Scientist: The target is aspartate racemase from Pseudomonadota: MRRVGLIGGLSWESTRLYYDAINKTVAARLGGAHSAPLIVDSLNFAPIAQAQIEGRWDDAGAEVVEAAIRLNRAGVDAIAIGSNTMHKCAESVRDAVSVPLIHIVDPLTEALQRDGKSRPLLLATRFTMEQDYIRAPLAGAGITASIPDEADRAAIHQVIYDELIRGVVTEASRDKFLQVIATGRDAGADSVILGCTEIGLLINAENSPLPVYDTMALHSGAIADFILYGT

The starting minibinder is: SPEETLEDFFNALEIAQYYAARGIDWSALPSFREQMEKYFERFGLEEEFDELLELVLTDEAISFLNDLYTRISRNPEEYLQ

Every structure and every verdict on binding here comes from computation, not measurement.

What does A21I/R22L do to the binder?

Colleague: It is predicted to weaken binding greatly. In the parent sequence, A21 rests against target Y161 and I165, while R22 forms a salt bridge with target E13. The mutant cannot be placed reliably. Crowding or the lost charge could be responsible, but the edits aren't separated.

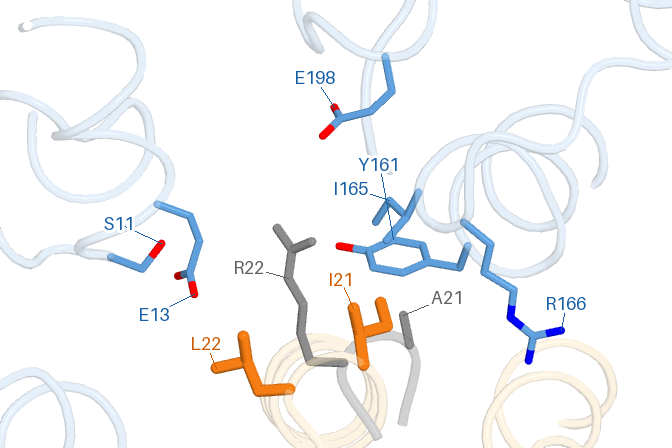
A21I/R22L near target E13, Y161 and I165, with old side chains gray, new ones orange and target residues blue. Each close-up shows one of several predicted models, with close polar atoms joined by dashes; the text follows the consensus of the predictions, so the two can differ.

Scientist: What about Y69R?

Colleague: That is predicted to be strongly deleterious. Y69, on binder helix 4, lies against target R126 and hydrogen-bonds to target E130. No dependable complex emerges with arginine. Perhaps this interface cannot absorb swapping the ring for a positive charge beside R126.

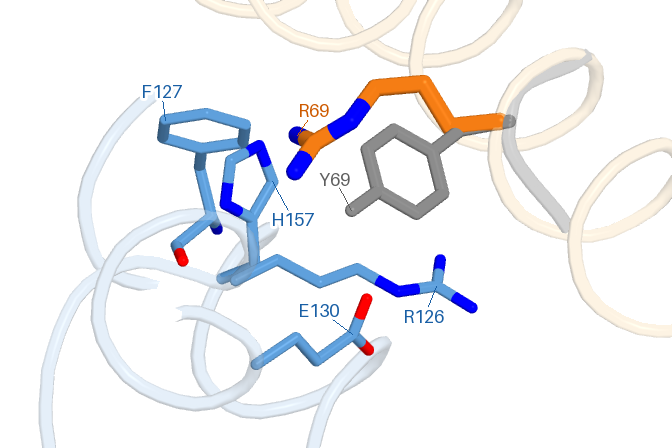
Y69R superimposed on the parent's pose, beside target R126 and E130.

Scientist: And S63I?

Colleague: It is predicted to be neutral, so the parent sequence stays. The serine only grazes target Q158, and isoleucine only grazes target Q158 and D162, suggesting a peripheral position.

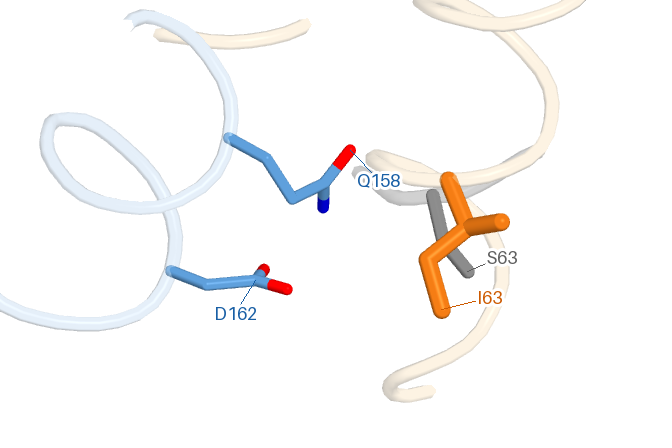
S63I with target Q158 and D162.

Scientist: How does F10R fare?

Colleague: It is predicted to weaken binding sharply, leaving no trustworthy binding mode. F10, on binder helix 1, merely brushes target F127, so its interface contacts don't explain the loss.

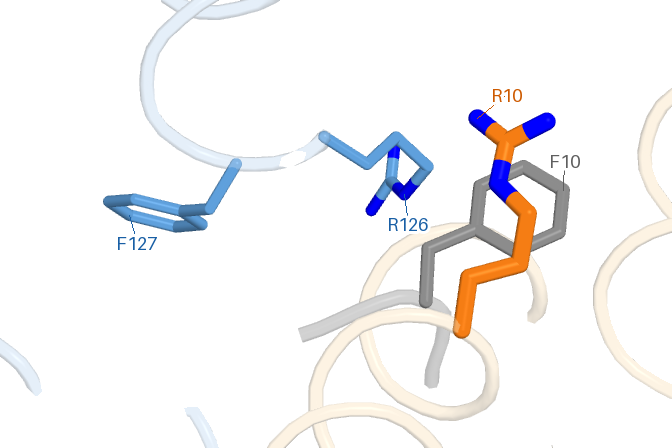
F10R near target R126 and F127.

Scientist: What happens with R22N/N66V?

Colleague: The pair is predicted to be highly deleterious, and the mutant's placement is uncertain. Binder N66 hydrogen-bonds to target R126, Q158 and the A154 backbone, which valine's side chain cannot do. Asparagine at 22 likewise cannot keep the salt bridge to target E13. Either loss could matter.

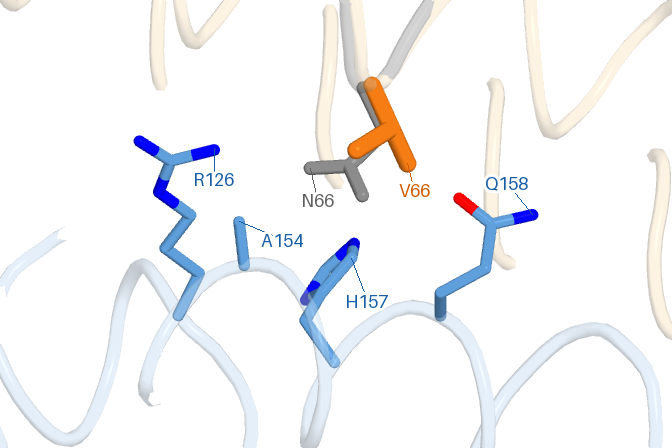
N66V overlaid on the parent's pose, among target R126, A154, H157 and Q158.

Scientist: What does N11F do?

Colleague: It is predicted to strengthen binding. On binder helix 1, asparagine packs against target F127 alone, whereas phenylalanine also reaches target Q52, W57 and T85. The larger ring probably fills a partly aromatic pocket and buries more nonpolar surface. This mutant becomes the parent sequence.

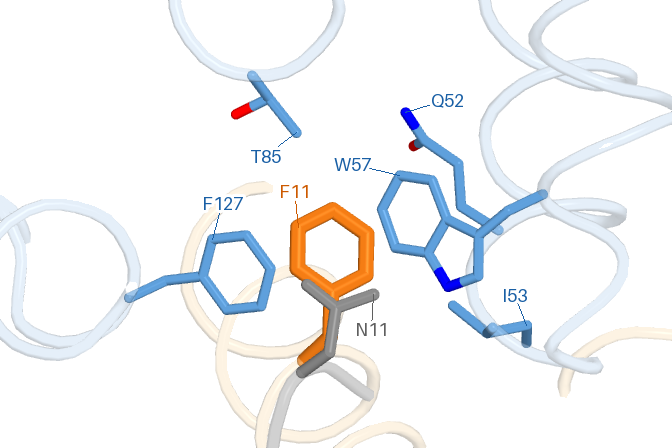
N11F among target Q52, W57, T85 and F127.

Scientist: And D8N?

Colleague: That is predicted to be beneficial, and it is carried forward. Asparagine keeps the hydrogen bond to target W57 but gives up packing against target G55. Elsewhere, binder Q17 regains packing with target H157. Removing the negative charge may help, though the contacts offer no clear cause.

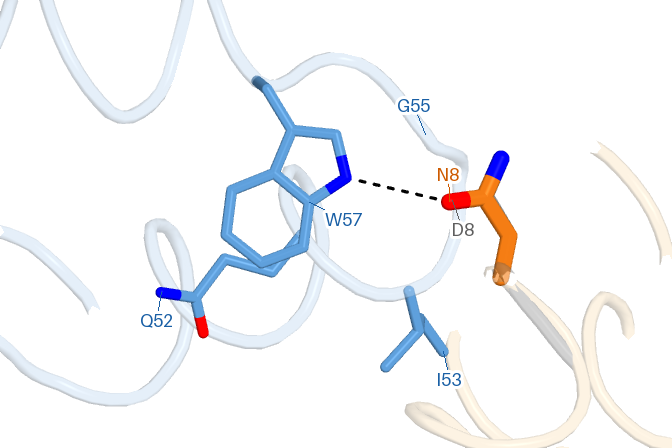
D8N near target G55 and W57.

Scientist: What does Y69R do in this parent sequence?

Colleague: Here it is predicted to be neutral, and it isn't kept. Arginine replaces the hydrogen bond to target E130 with a salt bridge, but sits near positively charged target R126, so attraction and repulsion may cancel. Given the earlier outcome, D8N/N11F seems to make the interface more tolerant of this edit.

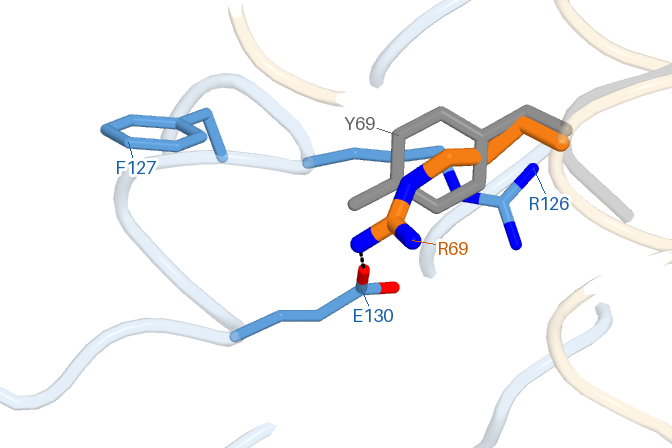
Y69R with target R126, F127 and E130.

Scientist: How about A12G?

Colleague: It is predicted to weaken binding. The alanine methyl sits against target I53, which glycine hardly reaches, and binder I15 loses its packing there too. Glycine may also loosen helix 1 through its greater backbone flexibility.

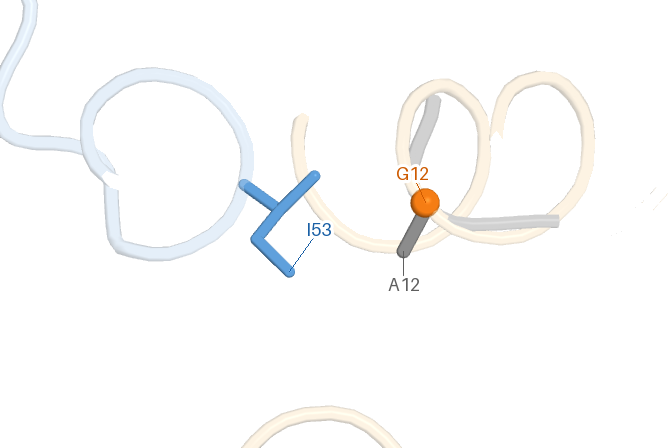
A12G beside target I53.

Scientist: What comes of Q35H/I62R?

Colleague: This mutant is predicted to weaken binding substantially. Histidine preserves glutamine's contacts with target I53 and E54. Arginine trades isoleucine's packing against target Y161 and D162 for a salt bridge to D162, while approaching target R166, a like charge. That trade is a plausible cause, but Q35H can't be excluded.

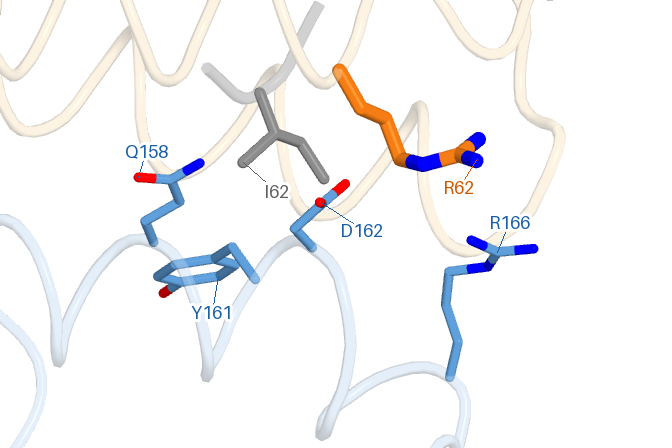
I62R near target Y161, D162 and R166.

Scientist: And Y39D?

Colleague: It is predicted to be deleterious. From binder helix 2, tyrosine hydrogen-bonds to the backbone of target I53. Aspartate makes only glancing contact, presumably because it is too short and lacks the hydroxyl donor. Binder Y19 also loses packing against target F45.

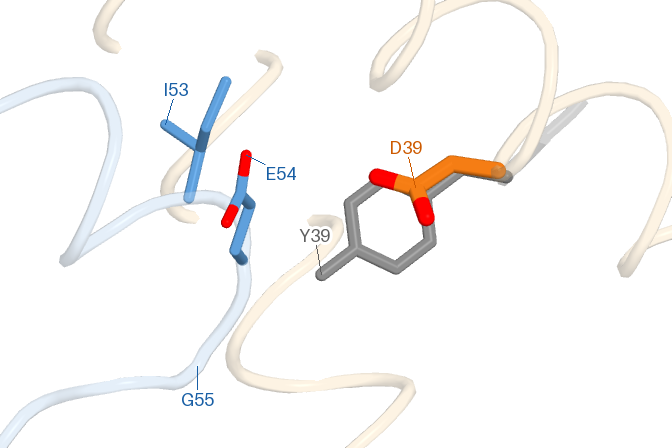
Y39D with target I53, E54 and G55.

Scientist: What about E14I/T70W?

Colleague: Together they are predicted to be strongly deleterious. Binder E14 hydrogen-bonds to target T125, Y161 and the F127 backbone, while isoleucine retains only packing against target F127 and H157. Tryptophan at 70 lies against target A151 and A154 but drops threonine's hydrogen bond to target R126. Nonpolar contact apparently fails to replace these bonds, though each edit's share is unknown.

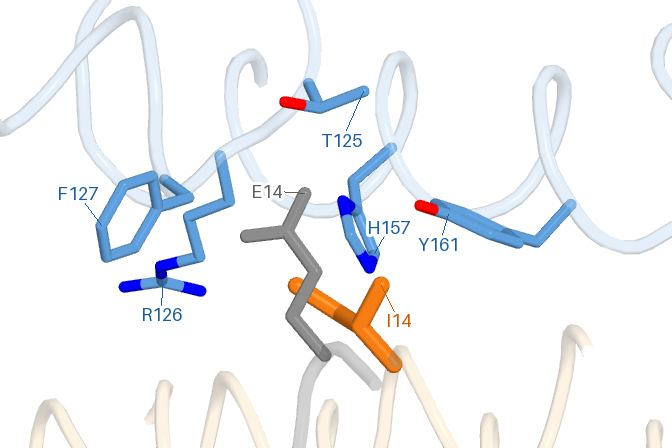
E14I among target T125, F127, H157 and Y161.

Scientist: How does F11E/A12G fare?

Colleague: It is predicted to weaken binding greatly. Glutamate still meets target Q52, W57 and F127 but loses T85, and glycine again gives up packing with target I53. The loss exceeds that of A12G alone, suggesting that a carboxylate suits the aromatic pocket poorly.

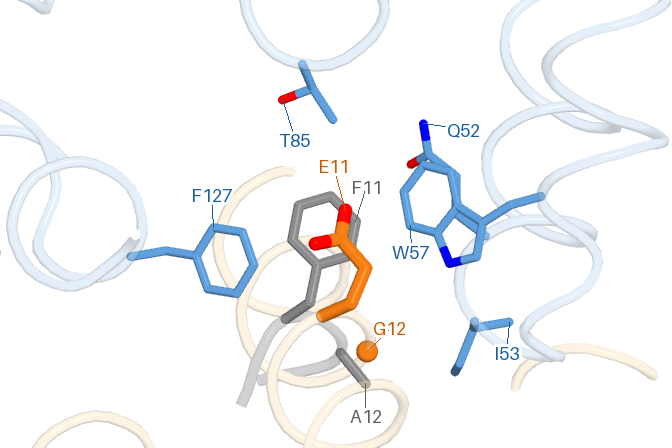
F11E/A12G near target I53, W57, T85 and F127.

Scientist: And S31E/D59G?

Colleague: That pair is predicted to strengthen binding, and it joins the parent sequence. Binder position 31 keeps its packing and backbone hydrogen bond with target Q50. In a binder loop, D59 skims target D162 and R166, and glycine skims only D162. Less repulsion from D162 or a more relaxed loop might help, but these contacts don't explain the gain or single out either edit.

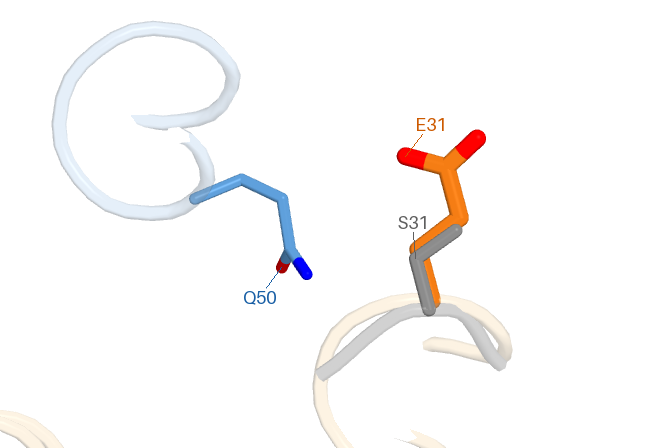
S31E beside target Q50.

Scientist: What does E14Y do?

Colleague: It is predicted to be deleterious. Tyrosine packs against target T125, F127, H157 and Y161 and hydrogen-bonds to Y161, but glutamate's bonds to target T125 and the F127 backbone disappear. This site seems to prefer a carboxylate that can accept several hydrogen bonds.

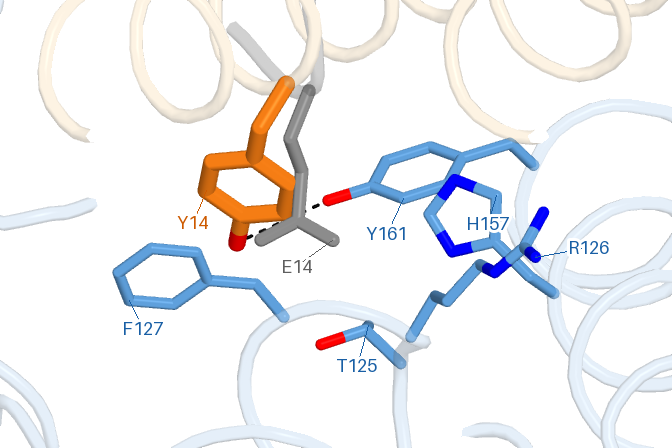
E14Y among target T125, F127, H157 and Y161.

Scientist: What about A12H/Y39D?

Colleague: It is predicted to weaken binding severely, with no credible docked arrangement. Both original residues contact target I53. Y39D was already unfavorable in an earlier parent sequence, and histidine may add crowding where a methyl fitted.

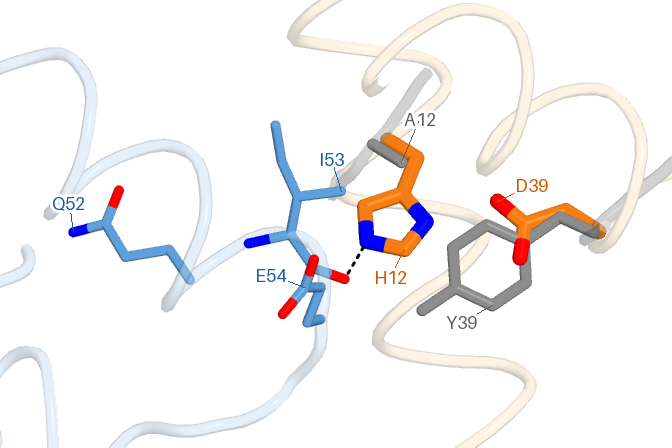
A12H/Y39D near target Q52, I53 and E54.

Scientist: Which design is best overall?

Colleague: The one carrying D8N/N11F/S31E/D59G. Its interface is confidently modelled, and it is predicted to bind far better than the starting design: SPEETLENFFFALEIAQYYAARGIDWSALPEFREQMEKYFERFGLEEEFDELLELVLTGEAISFLNDLYTRISRNPEEYLQ

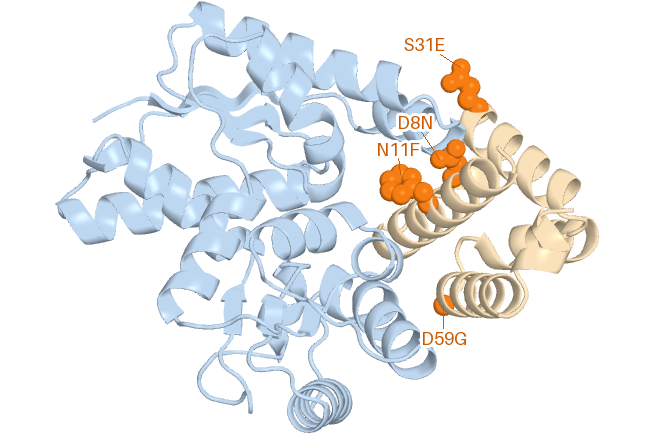
The final complex, with the target pale blue, the binder pale orange and side chains that differ from the start as orange spheres.

Scientist: So what does this target want from a binder?

Colleague: On binder helix 1, the predictions favor phenylalanine at 11 against target W57 and F127, asparagine at 8 bonding to target W57, alanine at 12 against target I53, and glutamate at 14 bonding to target T125 and the F127 backbone. On helix 2, they favor tyrosine at 39, reaching the backbone of target I53.

Evidence from paired edits is less specific, but supports a small residue at binder position 21, arginine at 22 for target E13, a hydrophobic side chain at 62 against target Y161, and hydrogen-bonding groups at 66 and 70 for target R126. Binder E31 and G59 are favored together. F10 is worth keeping despite its slight contact, and tyrosine is the safer choice at 69.

The predictions argue against a negative charge at 11, stripping contacts from target I53, or trading hydrogen bonds for bulk. New arginines near target R126 or R166 bring no predicted gain, even when they form salt bridges.